Design review of a minibinder against a C-type lectin domain

The binder covers a surface made mostly of loops on a C-type lectin domain-containing protein from Ovalentaria, where aromatic side chains and a methionine lie alongside acidic residues. Every structure and outcome here is predicted, and none is measured.

Target: SHNHKYECDVGWQSFQAGCYKLLSEKSDWNVAQKACQKMDANLVSIHTLPEMEFIIRNIKKDLDQVWIGLHDREMQMDFQWTDHTPVIFTFWHPYEPNNFRNTQEDCVSMWGPDARWDDVPCNTSLPFICKKLGTKSDGKPQNQECKQVLNVFFHCICC

Starting binder, 85 residues: GLSEEEYEELMRVFVQIGKRALFAYDPEMQEQGRYVPYTRAVYREVFKVDELFEKYKPLLQERFPNVSAEELKELLRRFLERFTS

In silico complex, binder last:
Amino acid sequence: SHNHKYECDVGWQSFQAGCYKLLSEKSDWNVAQKACQKMDANLVSIHTLPEMEFIIRNIKKDLDQVWIGLHDREMQMDFQWTDHTPVIFTFWHPYEPNNFRNTQEDCVSMWGPDARWDDVPCNTSLPFICKKLGTKSDGKPQNQECKQVLNVFFHCICC
Amino acid sequence: GLSEEEYEELMRVFVQIGKRALFAYDPEMQEQGRYVPYTRAVYREVFKVDELFEKYKPLLQERFPNVSAEELKELLRRFLERFTS
Repeated sequence: SHNHKYECDVGWQSFQAGCYKLLSEKSDWNVAQKACQKMDANLVSIHTLPEMEFIIRNIKKDLDQVWIGLHDREMQMDFQWTDHTPVIFTFWHPYEPNNFRNTQEDCVSMWGPDARWDDVPCNTSLPFICKKLGTKSDGKPQNQECKQVLNVFFHCICC
Repeated sequence: GLSEEEYEELMRVFVQIGKRALFAYDPEMQEQGRYVPYTRAVYREVFKVDELFEKYKPLLQERFPNVSAEELKELLRRFLERFTS
């Protein structure tokens, strides 16, 4: 296995190559994303079931609803992560009501004990989860070669 | 025709129709999440205008009684076409 422990700043929790932090102060989605960016992070992106399970168990815990980085603000139904990683895993709520809502819902939160995803109005005031890349536990900083590979195509040169 | 306000409302309804179809796609994987990239091929599989229109026709006709079924379906087709063409 190539599973190395990655180190995170104080107050962030580590999972695989990522660092995660819950911000309990409620804000609208755009303010939440900007707050994450000030910490060199983005609203959380989620790419696998193990990552989702880690977030449920360790980050969201018993909170009712939290923002994640998924949205279709640029083009309706064209969902994108704010960190520009591909949308390859989704965890939508499995049931939809038969009634249509009168509001535009372009931002995505996770809700309830299973943390299933639901689109909601972006001006809803919620706590949120930030995510950023960690540093390898062997003490070496990420170097310019790793950053350049990440800019073009991500693969594990630095693993 | 439709007023500007009615058109905007219709587009909001069409967005909700499309989202409900996307959220439901690949139901056998719902328990473990869905590893399905949202590609043009997926949009073509999900956005089948005839099926979606028949499903939502009663709601659309009730909400927009001054628009013919034929025009409602054509507007839906044009709306979804930007994702499938």

The binder's first helix runs across this surface, the following loop pairs with the target's backbone, and three more helices add contacts. All changes are to the binder.

Candidate 1. Ile17→Met + Val36→Ile. Ile17, in helix 1, rests against target Phe100, and loop residue Val36 forms a backbone hydrogen bond with target Ile88. If both changes are introduced, predicted binding weakens greatly. Met17 keeps its contact, but Ile36 loses the bond and only grazes Ile88, and binder Gln16 leaves target Arg101. Disturbed backbone pairing may contribute, though neither change is isolated.

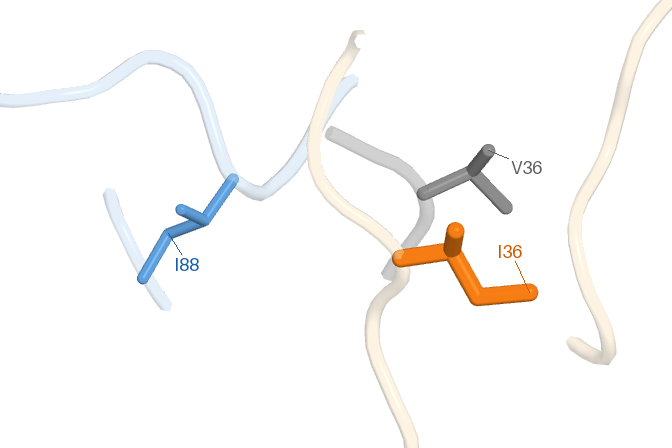
Val36→Ile beside target Ile88, with the old side chain gray, the new one orange and target residues blue. Here and below, any dashes link polar atoms that lie close in one sampled model; the discussion ignores those that don't recur across predictions.

Candidate 2. Arg12→Thr. This helix 1 arginine just brushes target Asn102. Per the model, the change probably lowers affinity sharply. No reliable pose emerges, which so slight a contact does not explain.

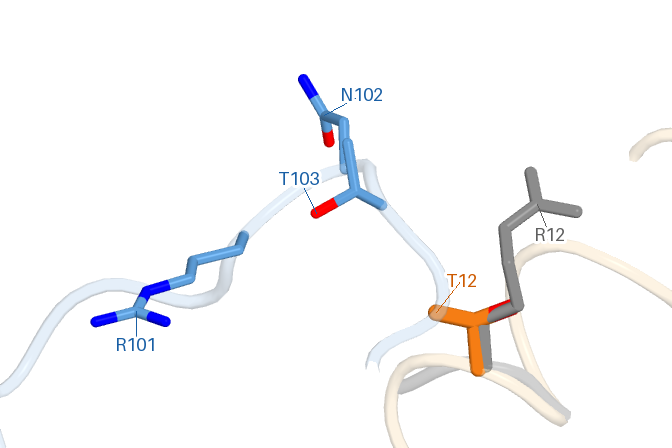
Arg12→Thr, overlaid on the earlier pose, near target Arg101, Asn102 and Thr103.

Candidate 3. Arg34→Ser. Loop residue Arg34 pairs its backbone with that of target Thr90. There is reason to expect much weaker binding. The binder's placement becomes uncertain. Serine can make the same backbone bond, so the arginine side chain may help shape the loop.

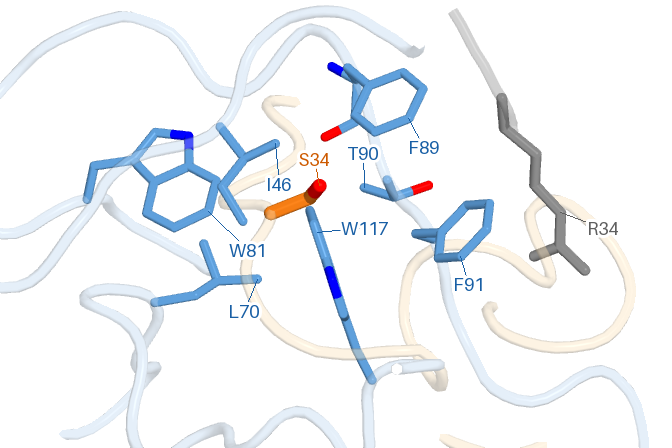
Arg34→Ser, overlaid on the earlier pose, near target Phe89, Thr90 and Phe91.

Candidate 4. Phe23→Lys. The helix 1 ring lies against target Phe79, Trp92 and Asp119. Compared with the best design so far, lysine gives far looser predicted binding. No dependable pose results, plausibly because a flexible, charged chain replaces a ring poorly among aromatic neighbours.

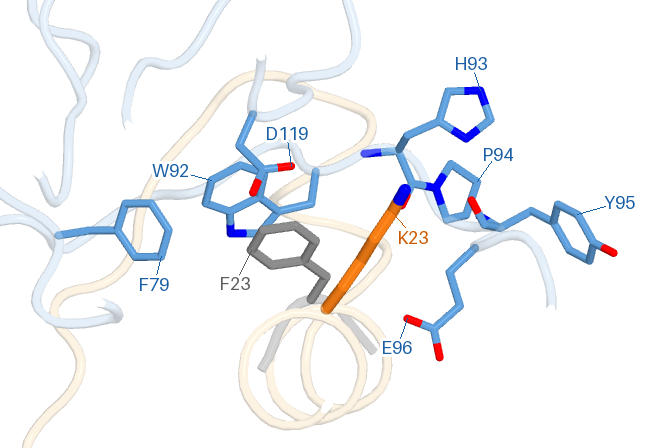
Phe23→Lys, overlaid on the earlier pose, near target Phe79, Trp92 and Asp119.

Candidate 5. Gln30→Glu + Lys55→Gln. Loop residue Gln30 has no lasting target contact, while Lys55 in helix 3 grazes target Glu96. The computed verdict is strongly affinity-reducing. The model cannot place the binder with confidence. Both changes make it more negative, which may suit this acidic surface badly.

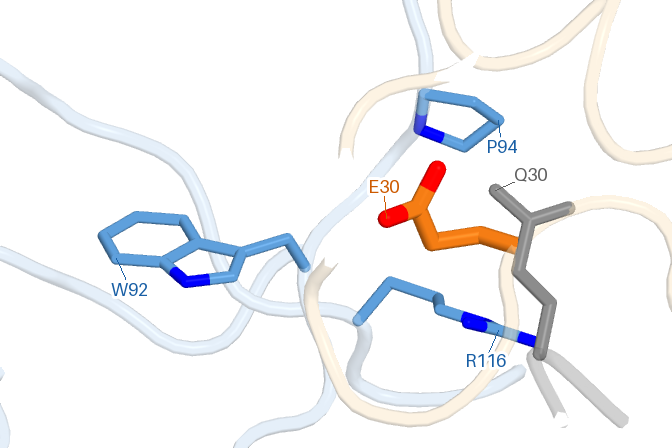
Gln30→Glu near target Trp92, Pro94 and Arg116.

Candidate 6. Arg20→Ser + Tyr38→Ser. Arg20 in helix 1 contacts target Glu96 and Pro97, while loop residue Tyr38 touches target Phe79 and Thr90 and hydrogen-bonds to Trp92. The pair is expected to improve binding, and it is carried forward. Ser38 makes no steady contact, but Ser20, Gln16 and Phe23 all engage target Tyr95, and Lys19 packs against target Asp119. Binder Arg34 and Tyr35 lose their backbone-directed hydrogen bonds. Removing bulk may let helix 1 settle against Tyr95, though the credit cannot be divided.

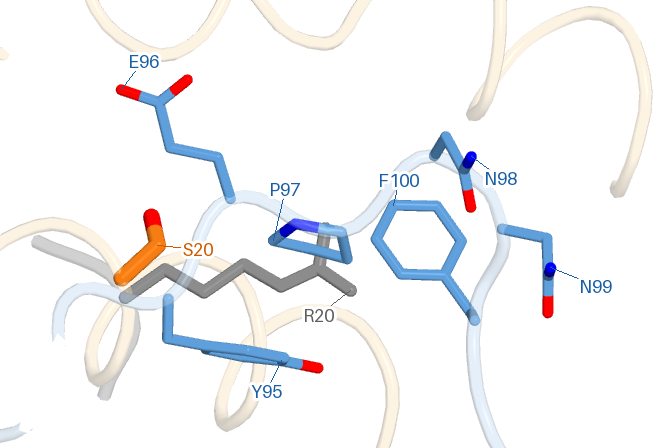
Arg20→Ser near target Tyr95, Glu96 and Pro97.

Candidate 7. Ile17→Gln + Leu22→Ala. These helix 1 residues touch target Phe100 and Met77, respectively. With both changes, predicted binding falls steeply. The pose is unreliable, perhaps because one hydrophobic contact turns polar while another shrinks.

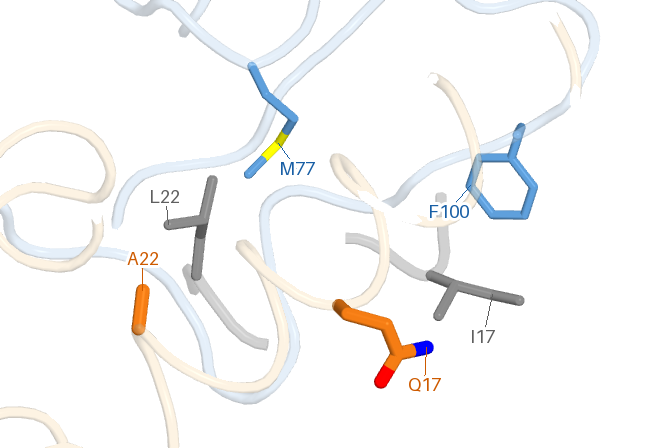
Ile17→Gln + Leu22→Ala beside target Phe100 and Met77.

Candidate 8. Val15→Phe + Lys19→Tyr. In helix 1, Val15 touches target Gln76, while Lys19 forms salt bridges with target Asp72 and Asp119, lies against Met77 and hydrogen-bonds to the Glu105 backbone. The model suggests much lower affinity. It finds no convincing pose. Tyrosine cannot replace those salt bridges, although the bulkier Phe15 may also interfere.

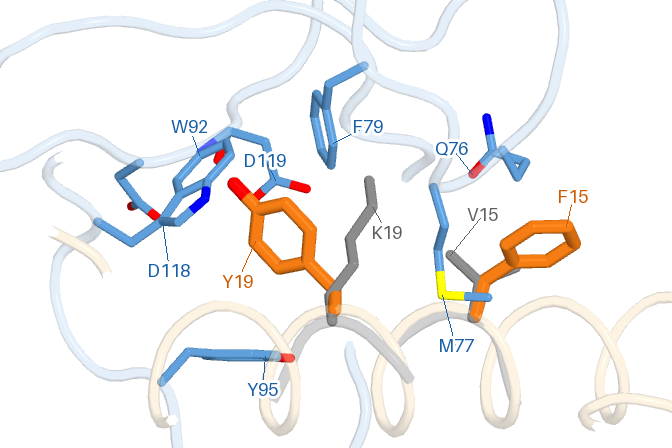
Val15→Phe + Lys19→Tyr, overlaid on the earlier pose, near target Gln76, Met77 and Asp119.

Candidate 9. Leu59→Trp + Phe83→Leu. Leu59 in helix 3 meets target Asn98 and Phe100, and Phe83 in helix 4 meets target Met77. There is reason to expect binding to be far weaker. Placement is uncertain. Tryptophan may crowd its site, or leucine may cover Met77 too thinly.

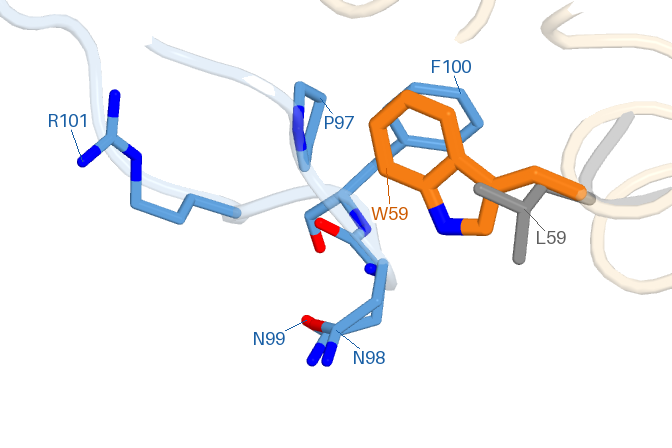
Leu59→Trp, overlaid on the earlier pose, near target Asn98 and Phe100.

Candidate 10. Phe83→Trp. This enlarges the helix 4 ring that touches target Met77. Against the best design so far, modelled binding is much looser. No trustworthy pose appears. Together with the leucine variant, this suggests a need for phenylalanine's particular size and shape.

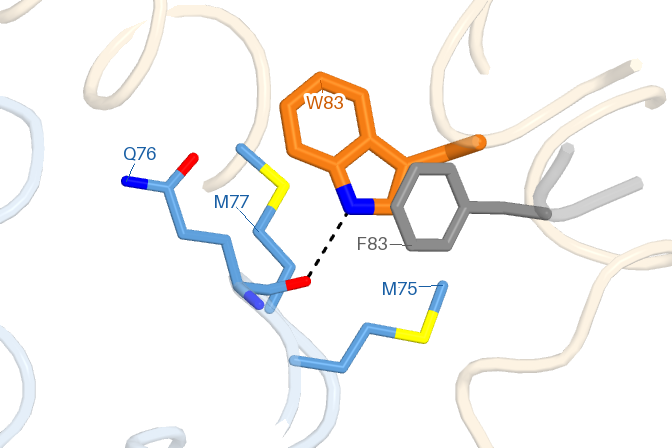
Phe83→Trp near target Met75, Gln76 and Met77.

Candidate 11. Phe23→Ile + Arg63→Lys. Phe23 now contacts target Phe79, Trp92, Tyr95 and Asp119, while Arg63 in helix 3 hydrogen-bonds to target Asn102 and the Phe100 backbone. The prediction classes the pair as strongly affinity-reducing. The binder has no settled position. Isoleucine lacks the flat ring and lysine offers fewer hydrogen-bonding options, so either could be responsible.

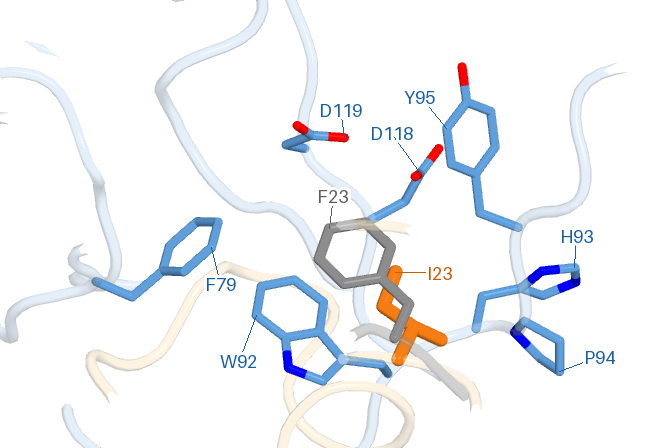
Phe23→Ile, overlaid on the earlier pose, near target Phe79, Trp92 and Tyr95.

Candidate 12. Ser20→Met + Phe79→Val. Ser20 sits against target Tyr95, and the binder's own Phe79, in helix 4, touches target Met77. These changes are expected to weaken binding greatly. The pose is doubtful. Methionine may restore unwanted bulk, while valine may leave a gap beside Met77.

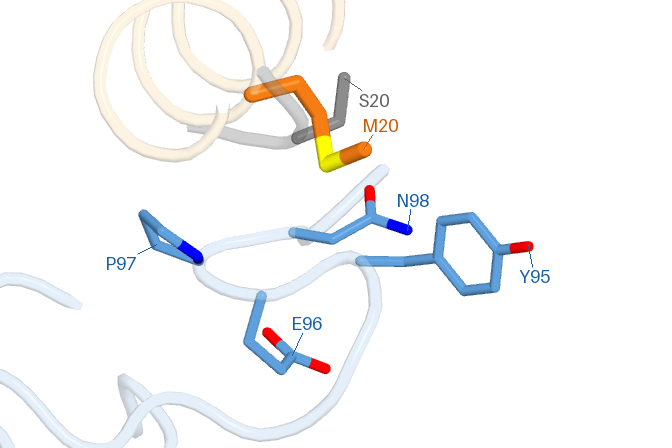
Ser20→Met near target Tyr95, Glu96 and Pro97.

Candidate 13. Leu22→Met. The helix 1 leucine rests on target Met77. If methionine is introduced, predicted binding improves, and this becomes the best design so far. Met22 reaches both Met77 and target Phe79, probably because its unbranched chain extends farther while staying hydrophobic. Binder Ser20 gains a hydrogen bond to the target's Tyr95 backbone. Binder Arg34 regains its pairing with Thr90, though it also nears the like-charged target Arg116.

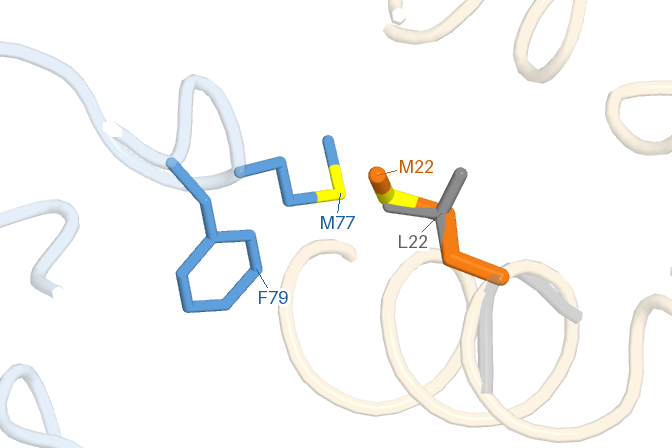
Leu22→Met beside target Met77 and Phe79.

Candidate 14. Met22→Gln + Lys55→Arg. Met22 spans target Met77 and Phe79, and Lys55 now forms a salt bridge with target Glu96. Per the model, affinity probably drops sharply. No firm pose is found. Arginine keeps the charge, so a polar amide on the hydrophobic patch is the likelier, but unproven, cause.

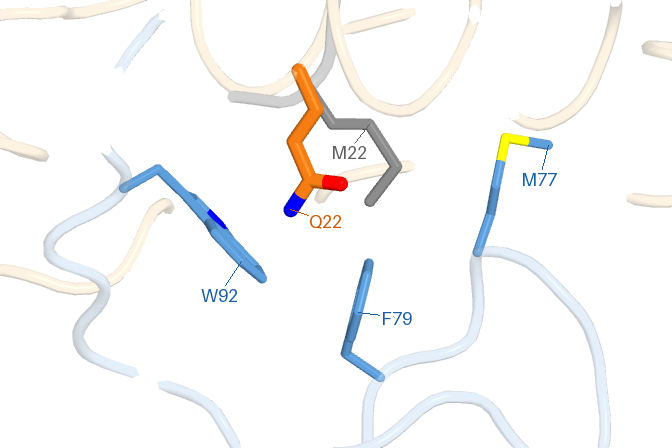
Met22→Gln, overlaid on the earlier pose, near target Met77, Phe79 and Trp92.

Candidate 15. Phe23→Lys + Tyr35→Phe. Phe23 lies against target Phe79, Trp92 and Asp119, while loop residue Tyr35 touches target Thr48 and Phe89 and hydrogen-bonds to the Leu49 backbone. There is reason to expect weaker binding. Lys23 touches Trp92 and forms salt bridges with target Asp118 and Asp119. Phe35, lacking the hydroxyl, shifts to target Ile88, and binder Met22 trades Met77 for Trp92. The new charge pairs apparently do not repay the lost packing and hydrogen bond.

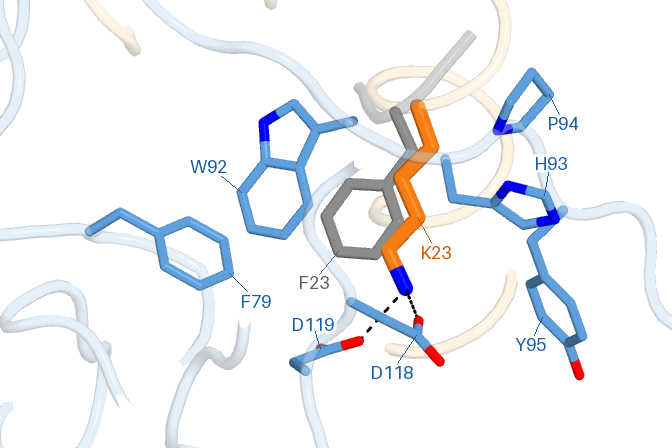
Phe23→Lys near target Trp92, Asp118 and Asp119.

Candidate 16. Met22→Leu + Phe23→Lys. These neighbours together cover target Met77, Phe79, Trp92 and Asp119. Relative to the best design so far, computed binding is far looser. The model offers no secure pose. Leucine was tolerated in earlier designs, so losing the ring is probably the larger cost.

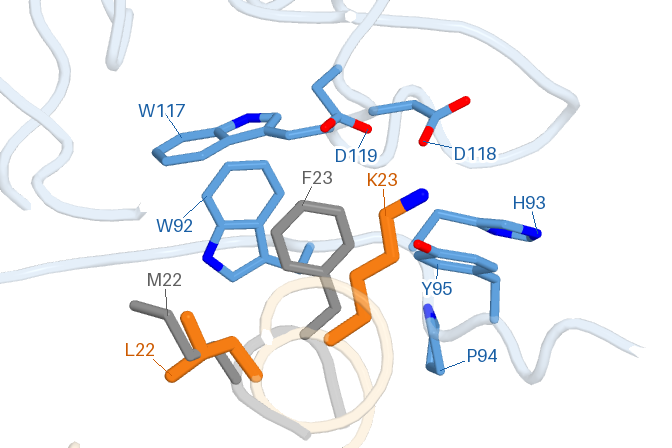
Met22→Leu + Phe23→Lys, overlaid on the earlier pose, near target Trp92, Tyr95 and Asp119.

Candidate 17. Gln16→Glu + Ser20→Met. Gln16 in helix 1 touches target Phe100 and Arg101 and hydrogen-bonds to the latter's backbone, while Ser20 both touches and hydrogen-bonds to target Tyr95. The modelled effect is strongly affinity-reducing. Placement is again unreliable. Glutamate lacks the amide donor and methionine lacks the hydroxyl, so either could cost a bond.

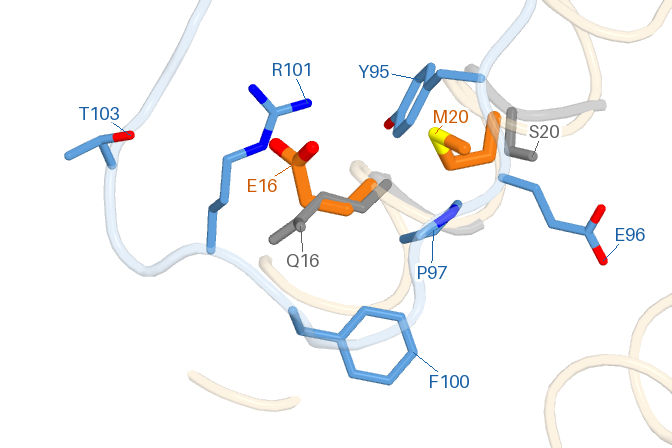
Gln16→Glu + Ser20→Met, overlaid on the earlier pose, near target Tyr95, Phe100 and Arg101.

Candidate 18. Ile17→Tyr. The isoleucine rests against target Phe100. The change is expected to weaken binding greatly. Tyr17 holds no steady contact, and although binder Arg12 picks up Phe100, Gln16 loses target Arg101 and Ser20 stops packing against target Tyr95. The larger ring seems to unseat this stretch of helix.

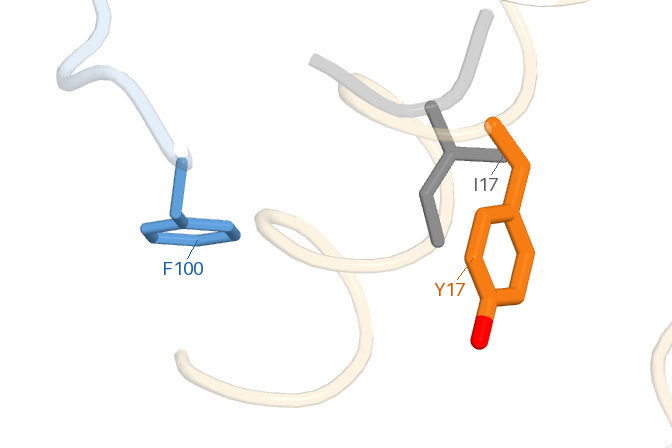
Ile17→Tyr beside target Phe100.

The best design overall is candidate 13, carrying Arg20→Ser + Leu22→Met + Tyr38→Ser. It is predicted to bind far better than the start, with a confidently modelled interface.

Final binder: GLSEEEYEELMRVFVQIGKSAMFAYDPEMQEQGRYVPSTRAVYREVFKVDELFEKYKPLLQERFPNVSAEELKELLRRFLERFTS

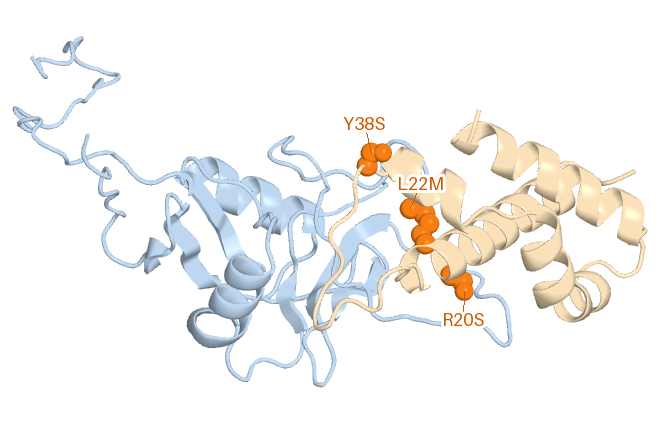
The final complex, with the target pale blue, the binder pale orange and the side chains that differ from the start as orange spheres.

The predictions favor hydrophobic cover over target Met77, Phe79 and Trp92, supplied by a flexible methionine at binder position 22 and phenylalanines at 23, 79 and 83. Around target Phe100 they favor medium-sized aliphatic residues, Ile17 and Leu59. They also favor serines at 20 and 38, tested only together, with Ser20 fitting against target Tyr95.

The favored polar contacts join binder Lys19 to target Asp72 and Asp119, Lys55 to target Glu96, and Gln16 and Arg63 to the target's loop from Phe100 to Asn102. Binder Arg34, Tyr35 and Val36 hold the other edge, largely through hydrogen bonds to the target's backbone. Much of this support comes from contacts and paired changes, so individual contributions remain uncertain.

The predictions argue against larger rings at binder positions 17 and 83, lysine at 23 even where it finds acidic partners, and shortening Arg12 or Arg34. Less directly, they disfavor polar residues at 17 and 22, methionine at 20 and added negative charge.